The binder covers a mostly helical, largely polar face of its target, along with a neighbouring loop rich in charged side chains. The target is a bacteriophage CI repressor N-terminal domain-containing protein from an unclassified Sulfurovum, possibly a single domain of it, and the binder is a nanobody. All structures and effects on binding described here come from computation, not experiment.

Target sequence: MIEFDDTITRLKQVLAQKTQKEKILDKEVAASLQLSPQYFAVIKRRKKIPYEALAHFSKQHGINLNWLLLAQDPPYLT

Starting nanobody sequence: QVQLVESGGGLVQAGGSLRLSCAASGFTFKVWRMEWYRQAPGKEREGSVAVIDPGHGTRYADSVKGRFTISRDNAKNTVYLQMNSLKPEDTAVYYCNVIAKDENNEVYFYWGQGTQVTVSA

Structure prediction before any mutation:
Amino acid sequence: MIEFDDTITRLKQVLAQKTQKEKILDKEVAASLQLSPQYFAVIKRRKKIPYEALAHFSKQHGINLNWLLLAQDPPYLT
Amino acid sequence: QVQLVESGGGLVQAGGSLRLSCAASGFTFKVWRMEWYRQAPGKEREGSVAVIDPGHGTRYADSVKGRFTISRDNAKNTVYLQMNSLKPEDTAVYYCNVIAKDENNEVYFYWGQGTQVTVSA
Repeated sequence: MIEFDDTITRLKQVLAQKTQKEKILDKEVAASLQLSPQYFAVIKRRKKIPYEALAHFSKQHGINLNWLLLAQDPPYLT
Repeated sequence: QVQLVESGGGLVQAGGSLRLSCAASGFTFKVWRMEWYRQAPGKEREGSVAVIDPGHGTRYADSVKGRFTISRDNAKNTVYLQMNSLKPEDTAVYYCNVIAKDENNEVYFYWGQGTQVTVSA
């Protein structure tokens, strides 16, 4: 099952690794997905997975979308 | 201040074993996930080779399944990676990664500096 909270945690993991930050704010997640903070707050409350935004994020950062959504390794495409 | 210190790496011949440790200190948060990942010289980071995940148990990359075992000792705040039947292709720097959540479910990310594992033919 694709879980919103787990997916966002893995996305935050990518951002934390790239920025060397121990915590990633929701506004930073929204920015990375090219979403407004207000829209991100709505989808977070509703647990609505923003599939298209995640696909663009994964392409931009060389991420395996299946890892992001489902924890299926590897996290990075070569 | 949270610190992760990896140890137990070294030089070993193919077929040998090593036990890596990742000692965590300074935690006041609940650990949500612990994992080991590796990066070979001149290559991109591989995905997690071993993961302890709440509600999902342990997971392993296909390349190490049956040879590596991840475990944790909560009393010592330590994660272990037992590596058996080592192969030259297991040569890499191994990193411990911890994801923690506070009482408000805010997530925090910690990683160590890595420990070198070299497997000779």

Numbering runs sequentially along each chain, not by an antibody scheme. At the start, the binder's CDR3 lies across the target's helix at Thr9, Lys12, Gln13 and Ala16 and reaches its loop at Glu22 and Lys23. CDR1 meets the same helix.

Under E106P, predicted binding to the target is much worse. Glu106 in CDR3 rests against the target's Lys23, whereas the proline candidate cannot be placed reliably. Proline removes a negative charge near a lysine and restricts the backbone, and either could matter.

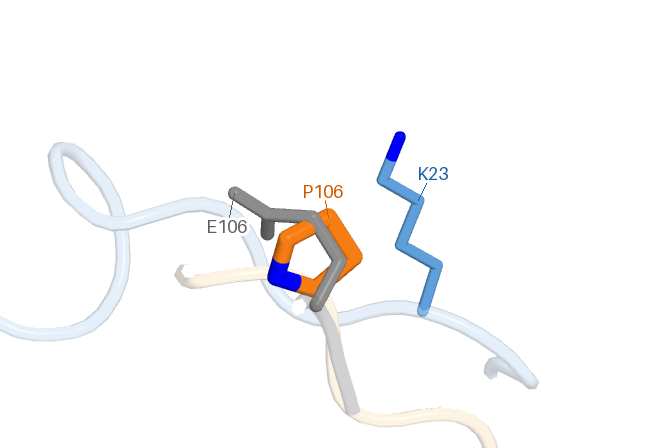
E106P beside the target's Lys23, with the old side chain gray, the new one orange and target residues blue. Each close-up shows one of several predicted models, with close polar atoms joined by dashes; the description keeps to bonds found in a majority of the models.

If the binder undergoes V107L/Y110R, its complex is predicted to form less readily. In CDR3, Val107 sits against the target's Thr9 and Lys12, and Tyr110 against Glu22. Arginine might seem a natural partner for that glutamate, but the model settles on no clear arrangement, and the two edits' effects cannot be separated.

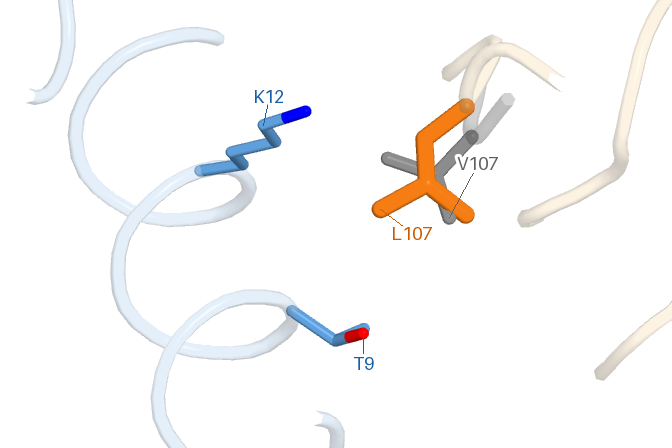
V107L with the target's Thr9 and Lys12.

For the binder carrying V51T/Y108G, predicted association is strongly disfavored relative to the best design so far. Val51 in CDR2 has no steady target contact, while Tyr108 in CDR3 lies along the target's Lys23 and hydrogen-bonds to it. The candidate's position is uncertain. Losing the whole tyrosine side chain is a plausible cause, though V51T may contribute.

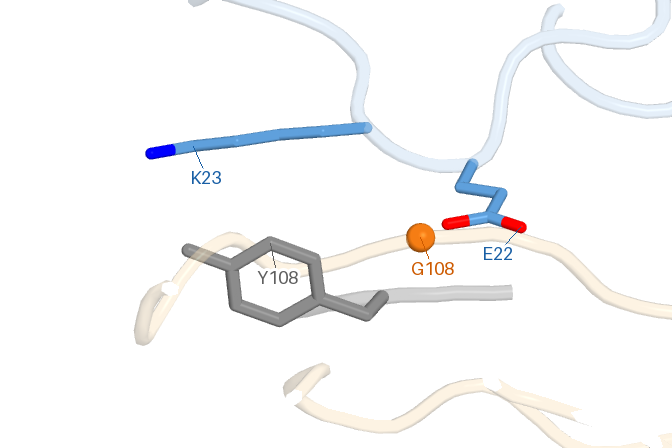
Y108G overlaid on the earlier pose, with the target's Glu22 and Lys23.

With Y108F, predicted target binding is preserved. Phenylalanine gives up the hydrogen bond but still lies against Lys23, which now forms a salt bridge with the binder's Glu106. The tyrosine hydroxyl therefore looks dispensable. With no clear gain, the starting design stays in place.

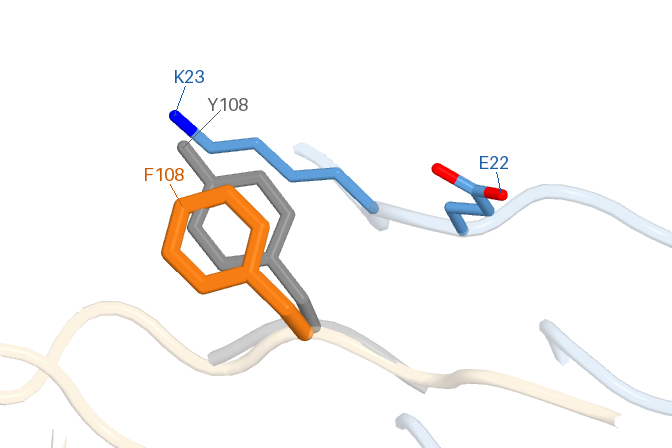
Y108F with the target's Glu22 and Lys23.

Under E106Q/Y108D, modelled binding is much worse. Both binder positions originally touch the target's Lys23, and the candidate has no dependable placement. Moving the negative charge from 106 to 108 also sacrifices the ring, which suggests that an acid near this lysine is not enough.

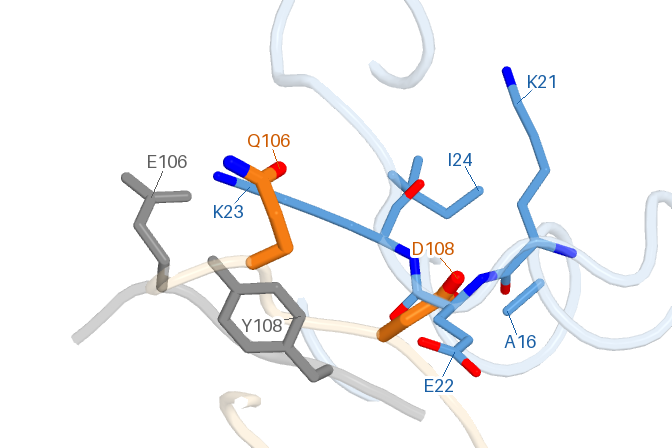
E106Q/Y108D overlaid on the earlier pose, with the target's Ala16 and Lys21 through Ile24.

If the binder undergoes N104D, the complex is expected to form about as readily as before. Neither asparagine nor aspartate at this CDR3 position touches the target consistently, so the added charge appears to have no partner. The edit is not kept.

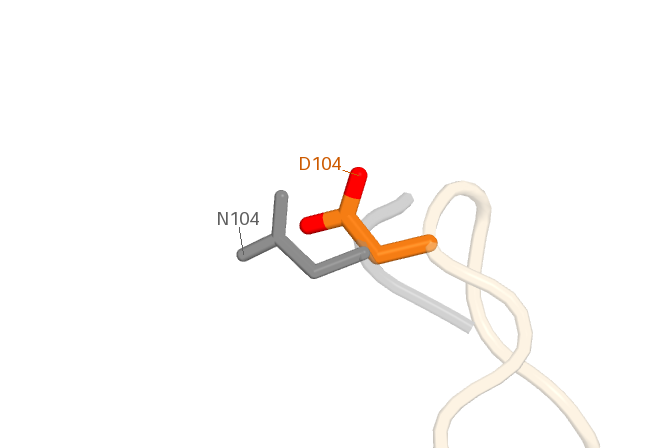
N104D, with no target residue close enough to draw.

For the binder carrying Y110T, association is predicted to be less favorable. Tyr110 offers a broad ring to the target's Glu22, and with threonine the binding geometry becomes uncertain. A short, branched side chain probably cannot cover the same surface.

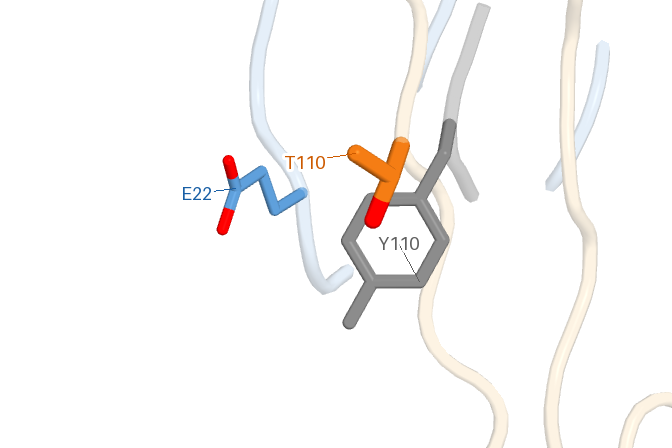
Y110T with the target's Glu22.

With I99L/F109W, predicted binding is greatly diminished. In CDR3, Ile99 touches the target's Gln13, while Phe109 nestles among Lys12, Gln13, Ala16 and Glu22 and makes a backbone-to-backbone hydrogen bond with Glu22. No reliable complex emerges for the candidate. Both edits keep hydrophobic character but alter shape, hinting at a close fit for at least one position.

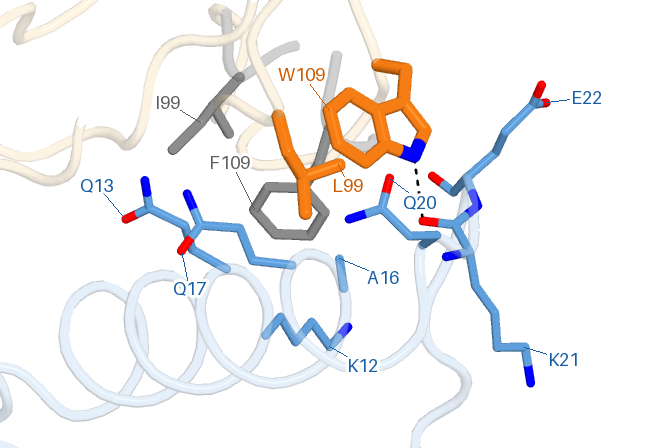
I99L/F109W with the target's Lys12, Gln13, Ala16, Gln17 and Gln20 through Glu22.

Under Y108M, computed binding is essentially unaffected, and the edit is not carried forward. Methionine loses the tyrosine's hydrogen bond but lies against both Glu22 and Lys23 of the target. A long nonpolar side chain can apparently stand in for the ring, since lysine and glutamate have hydrocarbon stems beneath their charged tips.

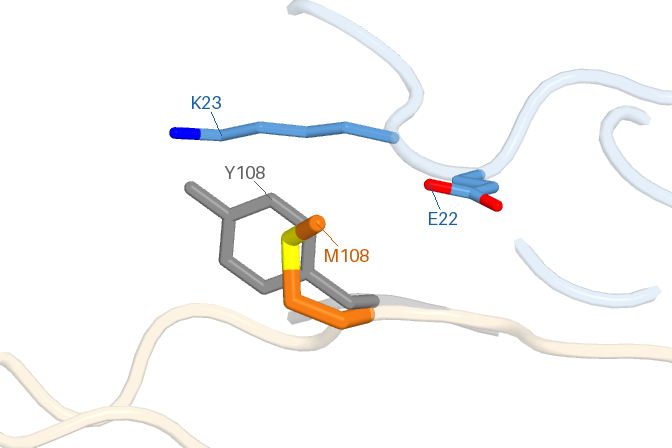
Y108M with the target's Glu22 and Lys23.

If the binder undergoes F109R, its complex is predicted to form far less readily. The phenylalanine's seat between the target's helix and loop gives way to an unresolved arrangement. Although Glu22 is nearby, arginine would bring a charge against Ala16 and close to Lys12, where a nonpolar ring seems better suited.

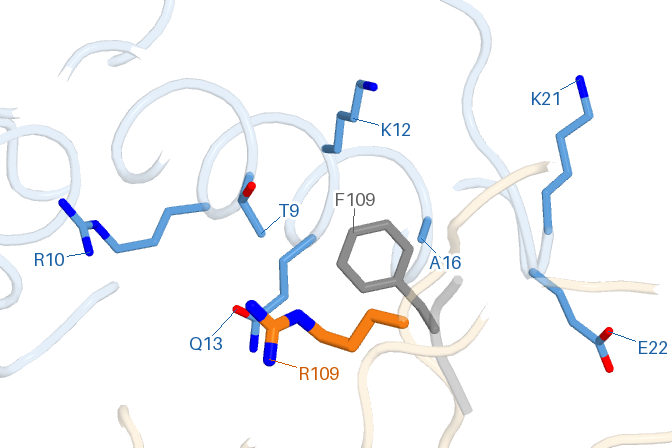
F109R overlaid on the earlier pose, with target residues including Lys12, Gln13, Ala16 and Glu22.

For the binder carrying Y108P, modelled association is heavily disfavored. Tyrosine's contacts with the target's Lys23 are replaced by no trustworthy pose. Proline is nonpolar but short, and it may also distort the backbone immediately before the binder's Phe109.

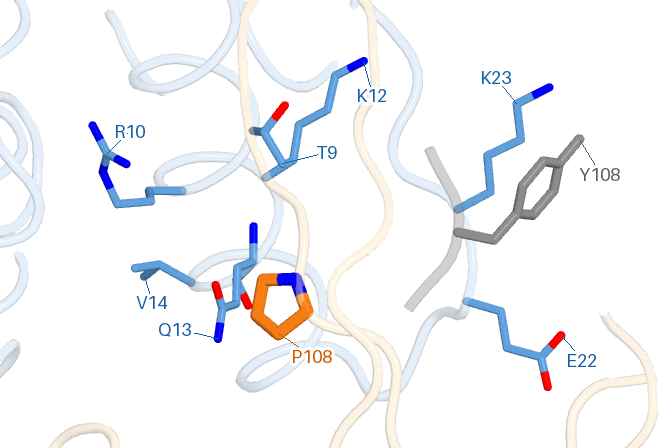
Y108P overlaid on the earlier pose, with target residues including Lys12, Gln13, Glu22 and Lys23.

With Y108K, predicted binding is sharply diminished, and the model again cannot place the binder with confidence. Lysine has roughly the reach of methionine but would put a positive charge beside the target's Lys23. Taken together, the edits at 108 suggest a need for a sizeable, uncharged side chain.

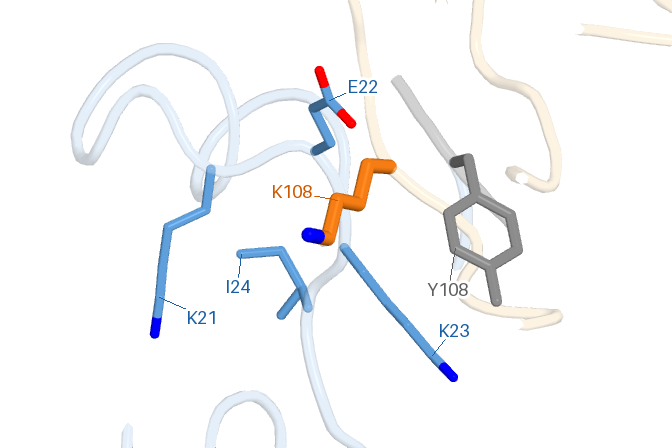
Y108K overlaid on the earlier pose, with the target's Lys21 through Ile24.

Under Y110N, binding is predicted to be worse. Asparagine only grazes the target's Glu22, where tyrosine lies firmly against it. A salt bridge appears between the binder's Glu106 and the target's Lys23 but does not make up the difference. As with threonine, the smaller side chain seems to cover too little.

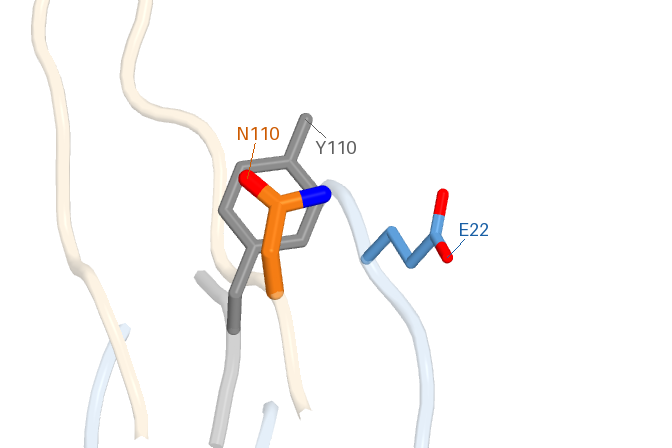
Y110N with the target's Glu22.

If the binder undergoes V107P/Y108W, the complex is predicted to form far more readily, and this becomes the best design so far. Pro107 keeps valine's contacts with the target's Thr9 and Lys12. Trp108 lacks tyrosine's hydrogen bond but spreads over Glu22 as well as Lys23. Proline may stiffen CDR3 in a useful shape while the larger ring buries more surface, but neither edit is tested alone, so the gain belongs to the pair.

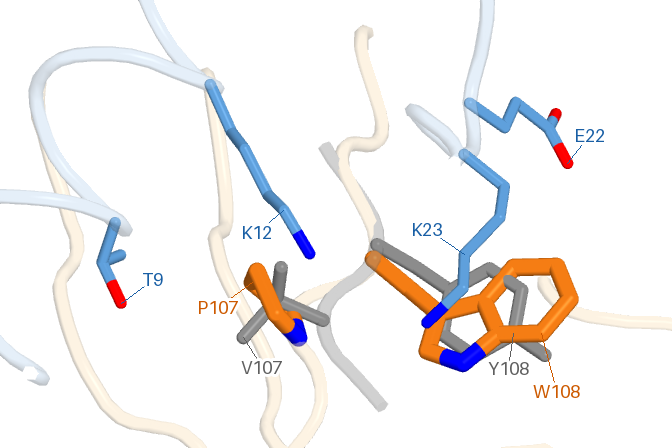
V107P/Y108W with the target's Thr9, Lys12, Glu22 and Lys23.

For the binder carrying V51N on top of that pair, predicted association is disfavored. This CDR2 position makes no steady target contact either way. Elsewhere, the binder's Glu35 loses its hydrogen bond to the target's Gln13, and framework Trp111 shifts from Gln20 and Lys21 to Gln17. The effect is presumably indirect, perhaps because a polar side chain unsettles the nanobody's own structure.

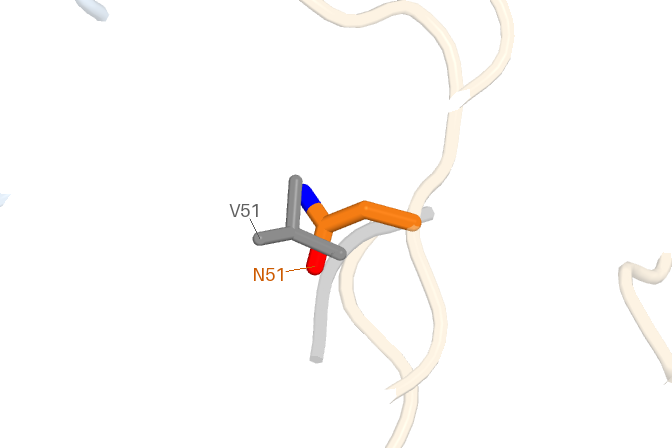
V51N, with no target residue near enough to show.

With N97Y, predicted target binding is enhanced, and the edit joins V107P/Y108W. Asn97, at the base of CDR3, only brushes the target's Gln13, while tyrosine lies against both Gln13 and Gln17. The binder's framework Tyr37 gains a hydrogen bond to Gln17 and its His56 reaches Ala71, although Trp111 leaves Ala16. The ring plausibly fills spare room over the two glutamines.

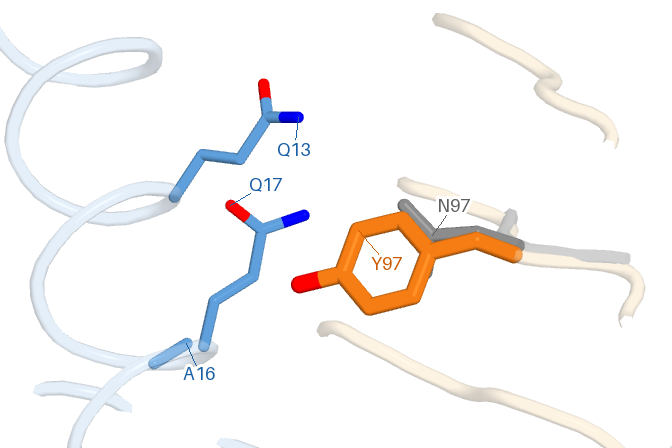
N97Y with the target's Gln13, Ala16 and Gln17.

Under F109Y, modelled binding is much worse than for the best design so far. Tyrosine keeps the phenylalanine's contacts and adds a hydrogen bond to the backbone of the target's Thr9. However, the binder's Trp32 loses contact with Thr9, His56 with Ala71, and Arg59 with Asp73. The site may be too snug for a hydroxyl, so that accommodating one displaces the rest of the binder.

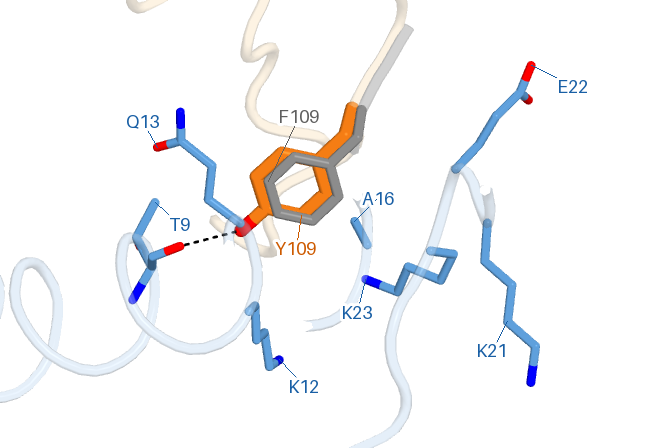
F109Y with target residues including Thr9, Lys12, Gln13, Ala16 and Glu22.

If the binder undergoes I99H, its complex is expected to form far less readily. Ile99 rests on the target's Gln13, and the histidine candidate finds no convincing pose. A flat, polar ring probably fits poorly where the branched aliphatic side chain sits, consistent with the earlier hint of a shape requirement.

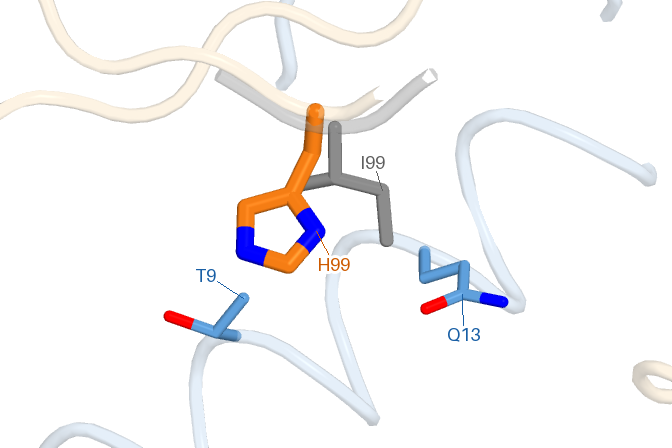
I99H with the target's Thr9 and Gln13.

For the binder carrying P54S, predicted association is favored over the best design so far, and the edit is kept. Neither residue at this CDR2 position steadily touches the target. The binder's His56 loses contact with Ala71, and its Arg33 comes close to the like-charged Arg10 of the target. These contacts do not explain the gain, though serine may let CDR2 relax.

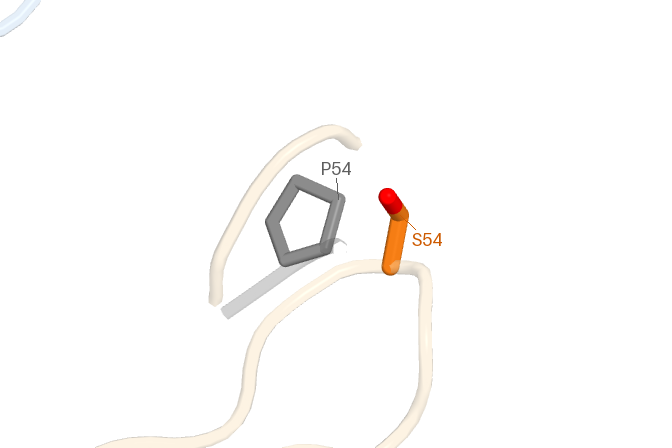
P54S, with no target residue within drawing range.

The best design overall carries P54S/N97Y/V107P/Y108W. It is predicted to bind far better than the starting nanobody, and its interface is modelled with confidence.

Final nanobody sequence: QVQLVESGGGLVQAGGSLRLSCAASGFTFKVWRMEWYRQAPGKEREGSVAVIDSGHGTRYADSVKGRFTISRDNAKNTVYLQMNSLKPEDTAVYYCYVIAKDENNEPWFYWGQGTQVTVSA

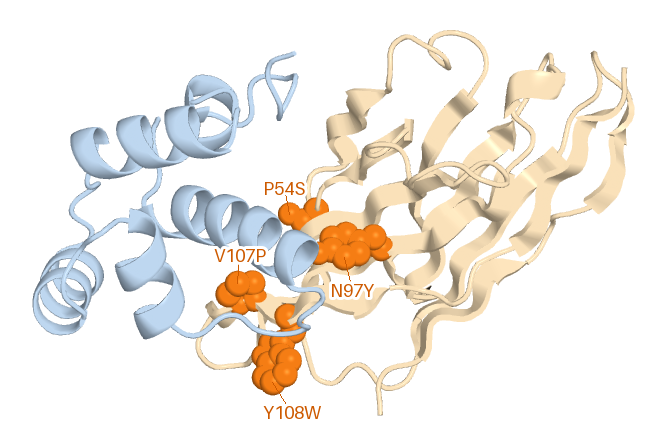
The final complex, with the target pale blue, the binder pale orange and side chains that differ from the start as orange spheres.

The predictions favor a binder that covers this polar target with closely fitting, mostly uncharged CDR3 side chains. Phe109 is central, sitting among the target's Lys12, Gln13, Ala16 and Glu22 with its backbone bonded to Glu22. Position 108 suits a large uncharged residue over Glu22 and Lys23, with tryptophan alongside Pro107 the best combination tried. Tyrosine is favored at 110 against Glu22 and at 97 over Gln13 and Gln17, and isoleucine at 99 against Gln13.

Polar contacts surround this core in the final model. The binder's Glu106 forms salt bridges with the target's Lys12 and Lys44, and its Arg59 with Asp73. Its Arg33 and Glu35 hydrogen-bond to Gln13, Tyr37 to Gln17, and Lys101 to Thr9, though most of these positions are untested. Away from the target, valine at 51 and serine at 54 are preferred.

The predictions argue against proline at 106, short or charged residues at 108, small polar residues at 110, histidine at 99, and even a conservative replacement of Phe109. On this surface, fit appears to count for more than an extra hydrogen bond or a nearby opposite charge.